# Recognition of a DUF3805 domain by an antibody Fv

An arginine on an exposed loop is the most distinctive feature of this site: a long, positively charged side chain that the antibody's light chain surrounds. It belongs to a DUF3805 domain-containing protein from Xanthocytophaga. Every structure and every effect described here is computed, by comparing how a structure prediction model rates each interface; none is measured.

Target sequence: MKTYTSENGWFSMELPLSWEEYDCGEDGAYAFFDTNSWTGNLRIIPFRLARRRNPSKDIASIFIQDEVLKNEGANRIQLGDFDCAHFRKNIQQDDGDLFVYYWITGIGNNLFICTFTVDHKQEKCEQHSTDLETVQNILQSIRMKQSVEKLSAA

Starting antibody, heavy-chain and light-chain variable domains: VH: QVQLQQSGPEDVKPGASVKISCKASGYSITGSRTFQNWVKQSPGKGLEWLAHILAIGSAFYNPSLKSRATLTVDKSSSTVYLELRSLTSEDSSVYYCARGVNREYDYIIDYWGQGTTVTVSS VL: DIVMTQTPSSLPVSLGDQASISCRSSQSLLDEDGNNYLEWYLQKPGQSPKLLIYKASNRFSGVPDRFSGSGSGTDFTLKISRVEAEDLGIYYCFQLYAYPLTFGAGTKLELK

Here is the predicted structure of the unmutated complex.
């Protein structure tokens, strides 16, 4: 495992050594793939939201609950210290379908929109289920600069 | 270059609904660190932030809307919509869409559409 | 809601004058990382608002250096070192610290 730190230190996470960042051409997404066994692409889009005046329910949990309610088959899960909405969407294309796995996760005023996109033909491969497990392990390791500082102050 | 092009003016009766569009160009609305915002400007009054929406479709609304508004995004056409329902004369205003962009730990509202005038008259 | 109070409501000037506009928030806009979640906009007659200053003191791209923002916490100031005709209009401060996001009532910069 190696530590990945985003530009400007917004977040950090643990990547397997064979996973590398690539330039997806758009400002706003961090993109990664396994150089040893490419089956899909992991994309992470971090957002910092405005705060709630009343902190009894954080703003991330409001967005996460909304995603759970909107998406058929969605599960509300825990990823490390973060609340999470997890689901899959199918996208039909001319030459085959794509599966897009979503993790909408975060805490406080921080939200991460995370996707793992695979070709439908790869769903049955053993590497596919291994990669899904690896993606969840990566995502549960996400830490933010501000959340680290708050833990230290407590 | 970033541009936000809004739909034309609306003249409607009290109790009706209106749906205003905002087409984004010059940046990717999908997969970007942007929020699409709506802001109201009433005659002789200032600016009121109404809501914003992420490309995934999740939105946060100003409670002042009293659940009369819905934001939607059409990723294929890069267009955001604001629907306002149960209109009254107090809703007669100019409505702006505006891009919010994450910079470091915050977002910044940087580019605005030209505005859409809504007139509610009995 | 965070209330944003701008003063003055109207500021008559001659071209070439220095202008100063104040904005006070009902709560601190400063986070634990030292960022102030405050923006300044100019709305010229018949136009949409345009961003001038973000994070209280950073000029947005293309904004002339005669505009400067200062302040922290609850008290913020926008200064124009030498007013030009193109600077006339209504100036708004805007907080992005907490929902709902809120604007000040505006300051009209106009000729004497």
């Amino acid at each position: 495992m190696k530590t990945y730190t985003s530009e400007n230190g917004w977040f950090s996470m643990e990547l397997p050594l064979s996973w590398e960042e690539y330039d997806c051409g758009e400002d706003g997404a961090y993109a990664f793939f396994d150089t040893n066994s490419w089956t899909g692409n992991l994309r992470i889009i971090p957002f910092r939201l405005a705060r709630r005046r009343n902190p009894s329910k954080d703003i991330a949990s409001i967005f996460i609950q909304d995603e759970v309610l909107k998406n058929e088959g969605a599960n509300r899960i825990q990823l490390g210290d973060f609340d999470c909405a997890h689901f899959r969407k199918n996208i039909q294309q001319d030459d085959g379908d794509l599966f897009v796995y979503y993790w909408i996760t975060g805490i406080g005023n921080n939200l991460f929109i995370c996707t793992f996109t695979v070709d439908h033909k790869q769903e049955k491969c053993e590497q596919h289920s291994t990669d899904l497990e690896t993606v969840q392990n990566i995502l549960q390791s996400i830490r933010m600069k501000q959340s680290v500082e708050k833990l230290s102050a407590a | 270059q970033v541009q936000l092009q809004q739909s034309g003016p609306e003249d409607v009766k009290p109790g009706a609904s209106v749906k205003i569009s905002c087409k984004a160009s010059g940046y990717s609305i999908t997969g970007s660190r942007t929020f699409q915002n709506w802001v109201k400007q009433s005659p002789g009054k200032g600016l009121e932030w109404l809501a914003h929406i992420l490309a995934i479709g999740s939105a946060f609304y100003n409670p002042s809307l009293k659940s009369r508004a819905t934001l939607t995004v059409d990723k294929s056409s890069s267009t955001v919509y604001l629907e306002l329902r149960s209109l009254t004369s107090e809703d007669s205003s100019v409505y702006y869409c505006a891009r919010g962009v994450n910079r470091e730990y915050d977002y910044i509202i940087d580019y605005w559409g030209q505005g859409t005038t809504v007139t509610v008259s009995s | 809601d965070i209330v944003m109070t701008q003063t003055p409501s109207s500021l008559p000037v001659s071209l070439g004058d220095q202008a100063s506009i104040s904005c006070r928030s009902s709560q601190s806009l400063l986070d634990e990382d030292g960022n102030n979640y405050l923006e300044w906009y100019l709305q010229k007659p018949g136009q949409s608002p345009k961003l001038l200053i973000y994070k209280a003191s950073n000029r947005f791209s293309g904004v002339p250096d005669r505009f400067s923002g200062s302040g922290s916490g609850t008290d913020f100031t926008l200064k124009i070192s030498r007013v030009e005709a193109e600077d006339l209009g209504i100036y708004y401060c805007f907080q992005l610290y907490a929902y709902p996001l809120t604007f000040g009532a505006g300051t009209k910069l106009e000729l004497k």

Residues are numbered sequentially along each chain, not by an antibody scheme. The arginine is target Arg51. In the starting model, light-chain Glu32 forms a salt bridge with it, and the backbones of light-chain Tyr97 and Tyr99 hydrogen-bond to its backbone. The heavy chain covers a greasier surface around target Phe47, Phe63, Ile104 and Ile113, bordered by acidic Glu26, Asp27 and Glu67. Each round tests mutations on the parent, the best design so far.

1. The first round combines heavy-chain Tyr105Gln, in CDR-H3, with light-chain Tyr99Ile, in CDR-L3. Tyr105 packs against target Trp10, Arg48 and Lys145; Tyr99 packs against Ala50 and Ile59 as well as making its backbone bond to Arg51. Together the mutations are predicted to weaken binding greatly, and the parent stays. Gln105 keeps only a slight touch on Lys145, while Ile99 retains Ala50 and the backbone bond but loses Ile59. Losing tyrosine's broad aromatic surface at light-chain 99 may contribute, though the pair cannot be separated.

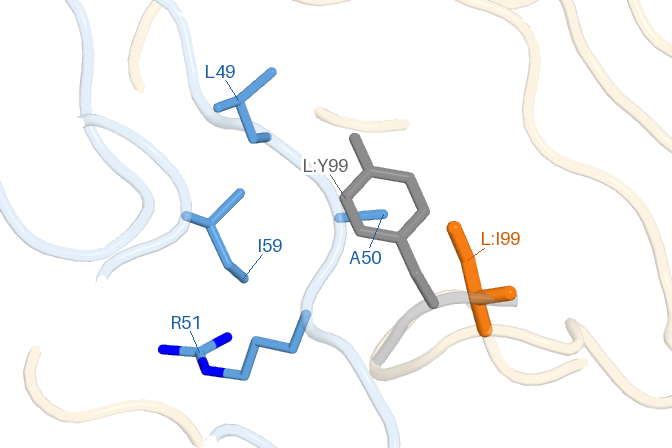
Light-chain Tyr99Ile beside target Leu49, Ala50, Arg51 and Ile59, with the old side chain in gray, the new one in orange and the target's residues in blue. Here and below, any dashes link polar atoms that lie close in one sampled model; the text goes by what most predictions agree on, which may be fewer bonds.

2. Heavy-chain Gly31Lys, in CDR-H1, joins light-chain Asp33Asn, in CDR-L1. Gly31 makes only slight contacts, among them target Asp27 and Arg43. Asp33 forms a salt bridge with target Arg48 but also lies near Glu149, which is negative too. The modelled interface improves, and the double mutant becomes the parent. Lys31 now rests on Glu26 and Arg43, close to the latter's like charge, and Asn33 has no lasting contact. A positive charge beside acidic Glu26 is a plausible benefit, as is relief from Glu149.

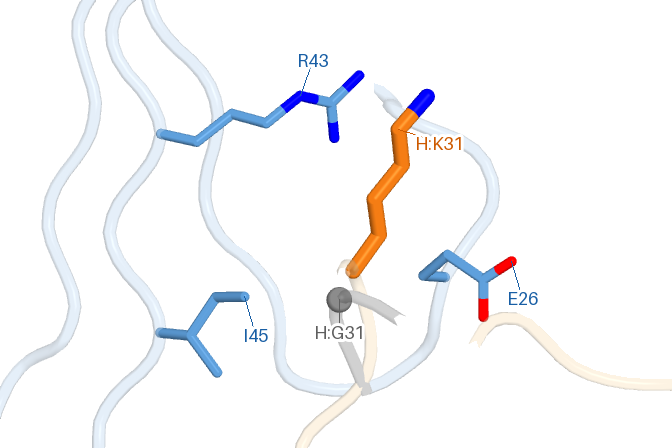
Heavy-chain Gly31Lys beside target Glu26, Arg43 and Ile45.

3. Two heavy-chain mutations follow: Arg33Lys in CDR-H1 and Asn102Ala in CDR-H3. Arg33 packs against target Trp10, Gly28, Ile45 and Pro46. Asn102 lies on Phe47 and Arg48, and its side chain hydrogen-bonds to the backbone of Arg48. The modelled interface deteriorates severely, so the parent is kept. Lys33 reaches only Gly28 and Pro46, and Ala102 only Phe47. Lysine keeps the charge but not arginine's broad, flat head, and alanine cannot replace asparagine's hydrogen bond; either loss could matter.

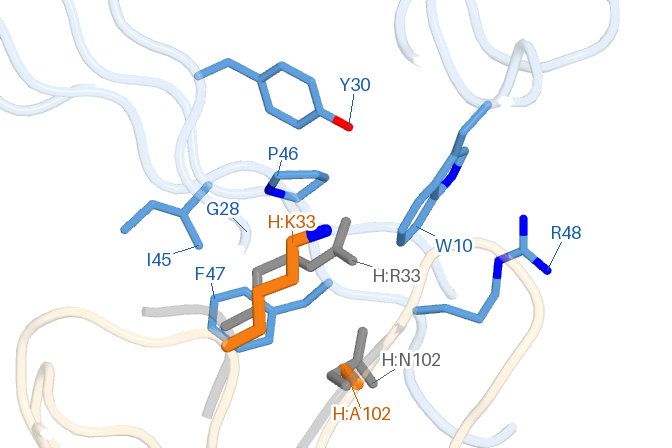
Heavy-chain Arg33Lys and Asn102Ala near target Trp10, Gly28, Tyr30, Ile45, Pro46, Phe47 and Arg48.

4. Within CDR-H2 of the heavy chain, Ile56Tyr is paired with Ser58His. Ile56 packs against target Glu67, Ile104 and Ile113; Ser58 touches Phe63 and hydrogen-bonds to Glu67 through both backbone and side chain. This round is predicted to weaken binding, and the parent remains. Tyr56 trades Glu67 and Ile104 for Tyr102, while His58 turns to Asp66, hydrogen-bonding there instead of to Glu67. The bulkier side chains probably suit this patch less well, but the round does not say which costs more.

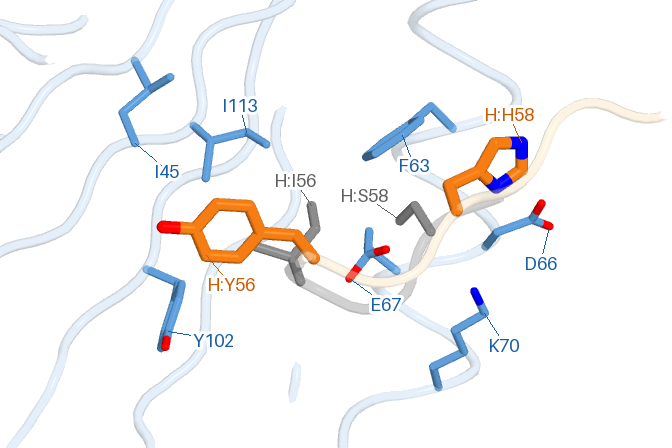
Heavy-chain Ile56Tyr and Ser58His among target Ile45, Phe63, Asp66, Glu67, Lys70, Tyr102 and Ile113.

5. Both mutations now fall in the light chain: Gln27Tyr in CDR-L1 and Tyr99Met in CDR-L3. Gln27 hydrogen-bonds to target Arg53, and Tyr99 has its packing on Ala50 and Ile59 plus the backbone bond to Arg51. Predicted binding drops sharply; the parent is unchanged. Tyr27 finds no steady partner, whereas Met99 preserves every listed contact of the tyrosine. The lost bond to Arg53 is one possible cause, but the contacts at position 99 do not account for the size of the fall.

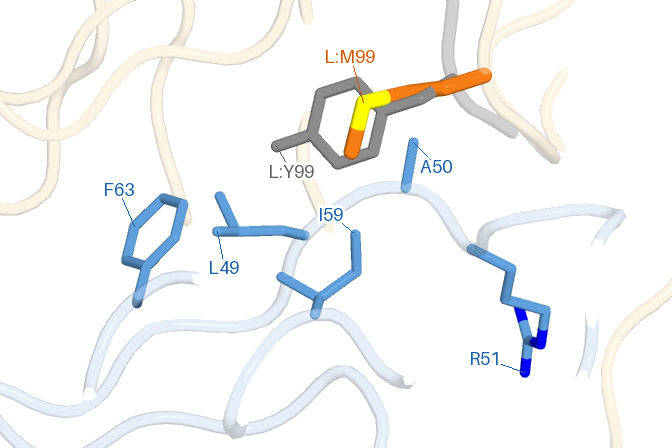
Light-chain Tyr99Met against target Leu49, Ala50, Arg51, Ile59 and Phe63.

6. Heavy-chain Gly57Ile, in CDR-H2, accompanies light-chain Leu101Ala, in CDR-L3. Gly57 has no side chain to offer, but its backbone hydrogen-bonds to target Lys70; Leu101 only grazes Ala50. Predicted binding is essentially unchanged, and the parent is retained. Ile57 keeps the Lys70 bond and packs widely, over Phe63, Glu67, Tyr102, Ile104 and Ile113. Its neighbor Ile56, however, gives up Glu67 and Ile104, so the new greasy contact may largely replace an old one.

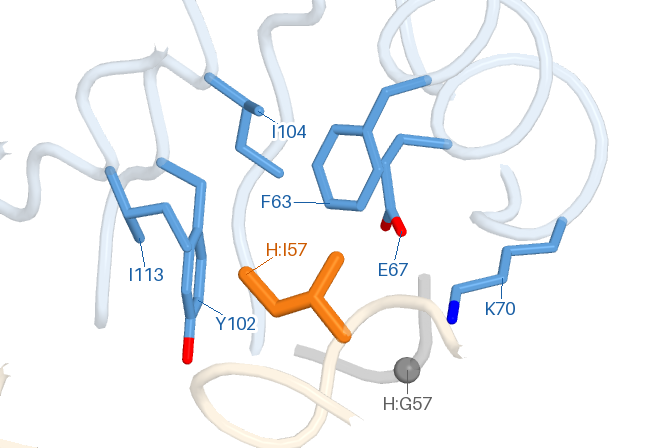
Heavy-chain Gly57Ile near target Phe63, Glu67, Lys70, Tyr102, Ile104 and Ile113.

7. The light chain takes Glu32Arg, in CDR-L1, and Tyr99His, in CDR-L3. Glu32 forms the salt bridge with target Arg51 and packs against Lys150; Tyr99 makes its usual contacts with Ala50, Ile59 and Arg51. The combination is predicted to weaken binding greatly, leaving the parent in place. Arg32 merely brushes Val148. His99 loses Ile59, although its side chain gains hydrogen bonds to the backbones of Ala50 and Arg51. Replacing a negative charge with a positive one near Arg51 and Lys150 is a likely contributor.

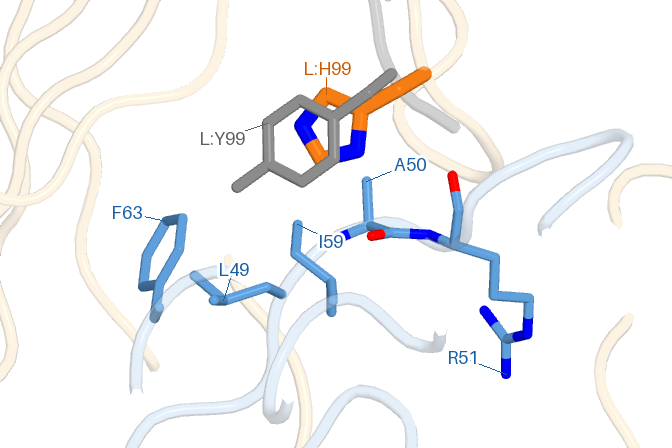
Light-chain Tyr99His beside target Leu49, Ala50, Arg51, Ile59 and Phe63.

8. CDR-H1 of the heavy chain receives Lys31Arg and Phe35Leu. Lys31 rests on target Glu26 and Arg43, while Phe35 packs against Phe47 and Leu49. The modelled interface improves, and both mutations pass into the new parent. Yet Arg31 packs only on Arg43, again near its like charge, and Leu35 only on Phe47. Nearby, Ser58 exchanges its backbone bond to Glu67 for a hydrogen bond to Asp66. These contacts do not explain the gain.

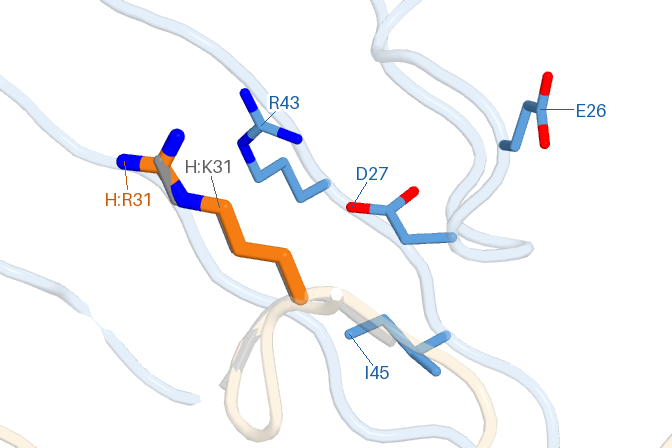
Heavy-chain Lys31Arg near target Glu26, Asp27, Arg43 and Ile45.

9. Heavy-chain Thr34Gly, in CDR-H1, is tested with Tyr105Arg, in CDR-H3. Thr34 makes a slight contact with target Phe47, and Tyr105 packs against Trp10. A large loss of binding is predicted, so the parent holds. Gly34 keeps its faint touch; Arg105 stays on Trp10 but also lies against Arg48. Placing one positive charge beside another probably hurts, though glycine's added backbone flexibility could play a part too.

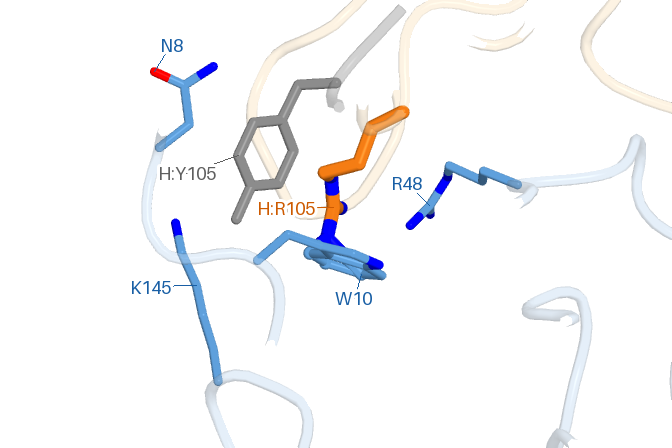
Heavy-chain Tyr105Arg near target Asn8, Trp10, Arg48 and Lys145.

10. Thr34Ser and Ile56Phe come next, in CDR-H1 and CDR-H2 of the heavy chain. Thr34 only skims target Phe47; Ile56 packs against Glu67, Ile104 and Ile113. The pair is predicted to weaken binding, and the parent is not replaced. Ser34 behaves much as threonine did, but Phe56 moves its packing to Tyr102 and Ile113, losing Glu67 and Ile104. A flat aromatic ring seems a poorer match here than compact isoleucine.

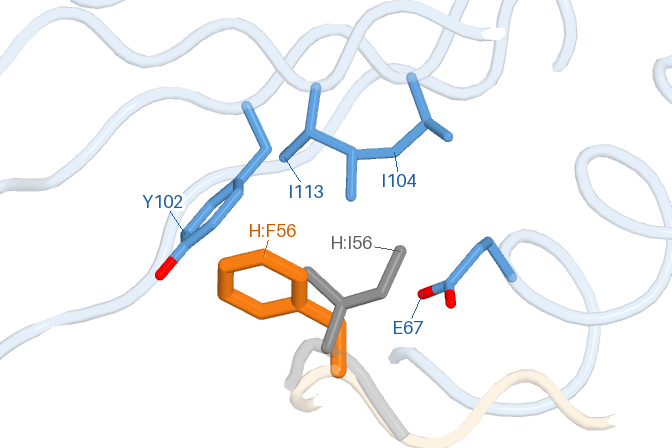
Heavy-chain Ile56Phe beside target Glu67, Tyr102, Ile104 and Ile113.

11. Heavy-chain Asn102Ser, in CDR-H3, meets light-chain Asn33Leu, in CDR-L1. Asn102 packs on target Phe47 and Arg48 and bonds through its side chain to the Arg48 backbone; Asn33 scarcely contacts Arg48. The predicted strength of binding stays about the same, and so does the parent. Ser102 still packs on Phe47 and keeps the backbone hydrogen bond, while Leu33 has no steady contact. Another small polar side chain can apparently stand in for asparagine.

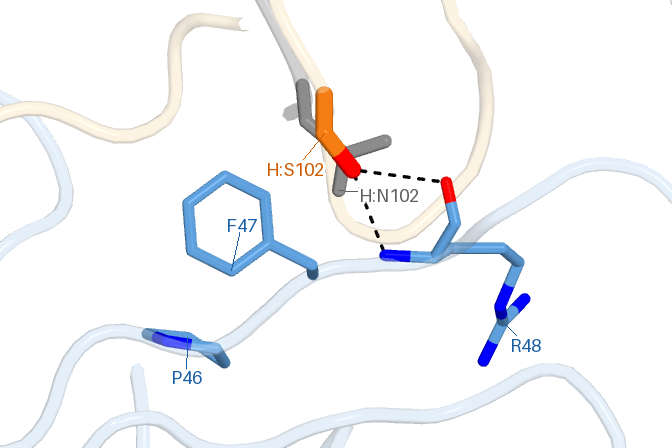
Heavy-chain Asn102Ser beside target Pro46, Phe47 and Arg48.

12. In the heavy chain, Phe60Glu in CDR-H2 is joined by Tyr105Asp in CDR-H3. Phe60 packs against target Ile59 and Phe63, and Tyr105 against Trp10. Overall, the modelled interface holds level, and the parent carries on. Glu60 forms a salt bridge with Arg52; Asp105 lightly touches Asn8 and Arg48. Attraction between opposite charges may offset the lost greasy and aromatic packing.

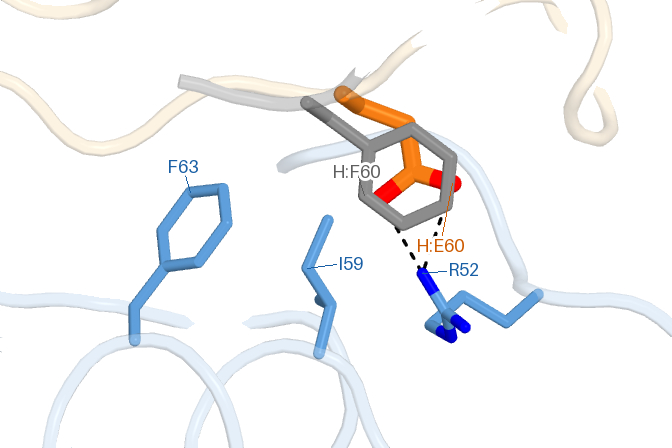
Heavy-chain Phe60Glu near target Arg52, Ile59 and Phe63.

13. Heavy-chain Ser32Gly, in CDR-H1, is combined with Asn102Ile, in CDR-H3. Ser32 has slight contacts with target Ile45 and Phe47; Asn102 has its packing on Phe47 and Arg48 and its hydrogen bond to the Arg48 backbone. Binding is predicted to weaken, and the parent survives. Gly32 gains a backbone hydrogen bond to Glu26. Ile102 still packs on Phe47 and Arg48 but, being nonpolar, cannot make the side-chain hydrogen bond, a likely part of the cost.

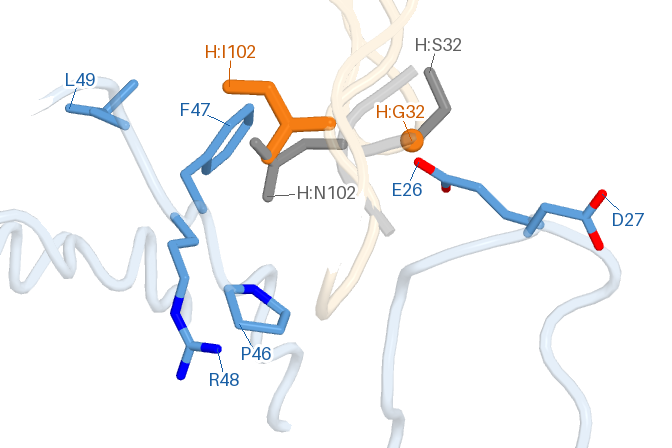
Heavy-chain Asn102Ile and Ser32Gly near target Glu26, Asp27, Pro46, Phe47, Arg48 and Leu49.

14. Heavy-chain Phe60Tyr, in CDR-H2, accompanies light-chain Tyr99Ala, in CDR-L3. Phe60 packs on target Ile59 and Phe63; Tyr99 covers Ala50 and Ile59 and bonds to Arg51 through its backbone. The modelled interface deteriorates badly, and the parent stands. Tyr60 shifts to Arg52. Ala99 keeps only the backbone bond, and even a new salt bridge between heavy-chain Arg31 and Glu26 does not rescue the design. The loss of side-chain bulk at position 99 is a reasonable suspect.

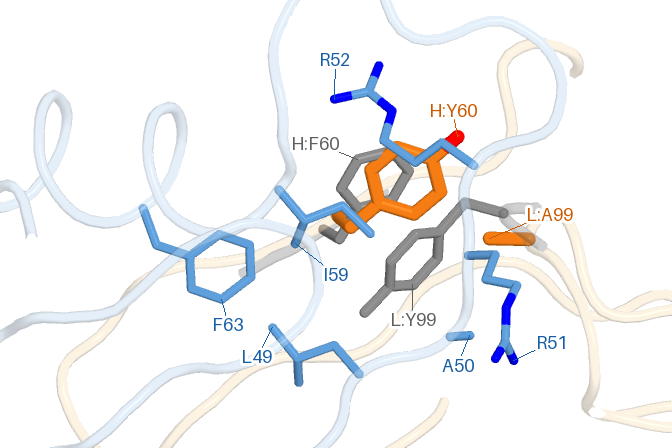
Light-chain Tyr99Ala and heavy-chain Phe60Tyr near target Leu49, Ala50, Arg51, Arg52, Ile59 and Phe63.

15. Phe60Ala, in CDR-H2, and Tyr107Ile, in CDR-H3, both alter the heavy chain. Phe60 packs against target Ile59 and Phe63, whereas Tyr107 has no steady target contact. Together they are predicted to strengthen binding, and they enter the parent. Ala60 only grazes its old partners, but Ile107 now packs on Phe47. Arg33 also gains side-chain hydrogen bonds to Tyr30 and the backbone of Gly28, while Gly57 loses its bond to Lys70. The new greasy contact at 107 may help, although its share is not isolated.

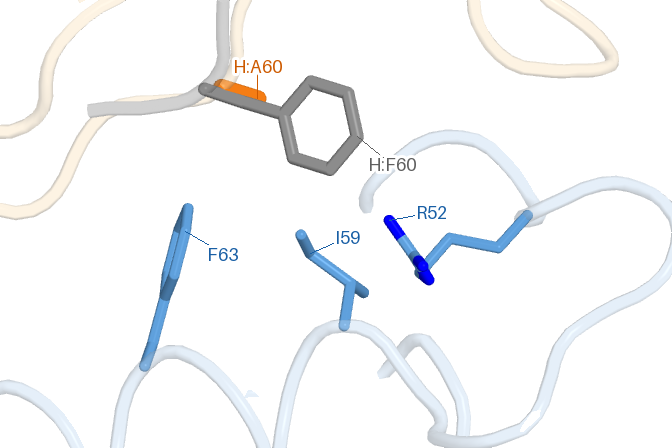
Heavy-chain Phe60Ala beside target Arg52, Ile59 and Phe63.

16. Light-chain Tyr37Gln, in CDR-L1, is tried with Tyr99Leu, in CDR-L3. Tyr37 hydrogen-bonds to target Arg48; Tyr99 packs on Ala50 and Ile59 and makes its backbone bond to Arg51. Predicted binding falls steeply, and the parent is kept. Gln37 has no lasting contact, and Leu99 loses Ile59 while holding Ala50 and the backbone bond. Losing two tyrosines, one with a polar link to Arg48, plausibly explains the drop.

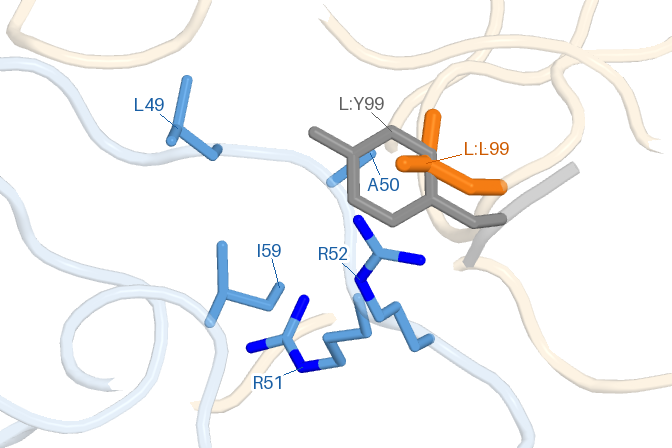
Light-chain Tyr99Leu near target Leu49, Ala50, Arg51, Arg52 and Ile59.

The series ends with the parent from round 15 as the overall best. It carries heavy-chain Arg31, Leu35, Ala60 and Ile107 and light-chain Asn33, and is predicted to bind far more strongly than the starting antibody.

Final antibody, heavy-chain and light-chain variable domains: VH: QVQLQQSGPEDVKPGASVKISCKASGYSITRSRTLQNWVKQSPGKGLEWLAHILAIGSAAYNPSLKSRATLTVDKSSSTVYLELRSLTSEDSSVYYCARGVNREYDIIIDYWGQGTTVTVSS VL: DIVMTQTPSSLPVSLGDQASISCRSSQSLLDENGNNYLEWYLQKPGQSPKLLIYKASNRFSGVPDRFSGSGSGTDFTLKISRVEAEDLGIYYCFQLYAYPLTFGAGTKLELK

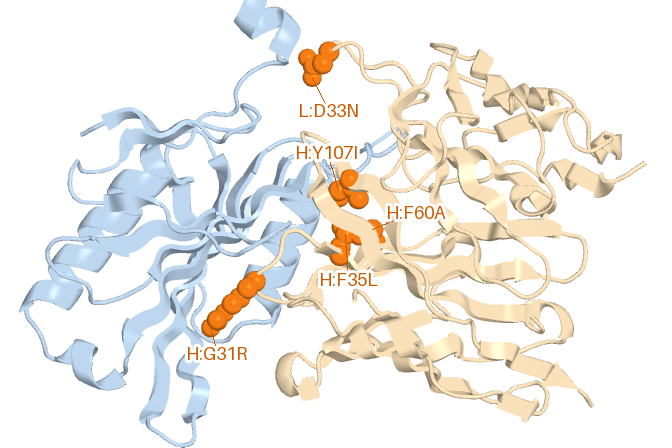
The whole final complex, with the target in pale blue, the binder in pale orange and the side chains that differ from the start as orange spheres.

**What this target wants from a binder**

On the light chain, the predictions favor tyrosine at position 99: all five replacements came with large losses, though always alongside another mutation, and methionine failed despite keeping the contacts. Glu32 suits target Arg51, and a positive charge there is best avoided. Gln27 and Tyr37 offer polar links to Arg53 and Arg48 that are worth keeping, on the evidence of one paired test each.

On the heavy chain, arginine looks best at 33, where it meets target Asp27, Gly28, Tyr30 and Pro46. A positive residue at 31 appears in two improved designs, despite nearby Arg43. Position 56 favors compact, greasy isoleucine over aromatic rings. Position 102 favors a small polar side chain able to hydrogen-bond; alanine and isoleucine both accompanied losses. Position 105 tolerates aspartate in one pairing, but arginine beside Arg48 looks unwise. Position 60 does not require phenylalanine, and isoleucine at 107 is promising for covering Phe47. Since every round changed two residues, these remain predicted preferences, not proven rules.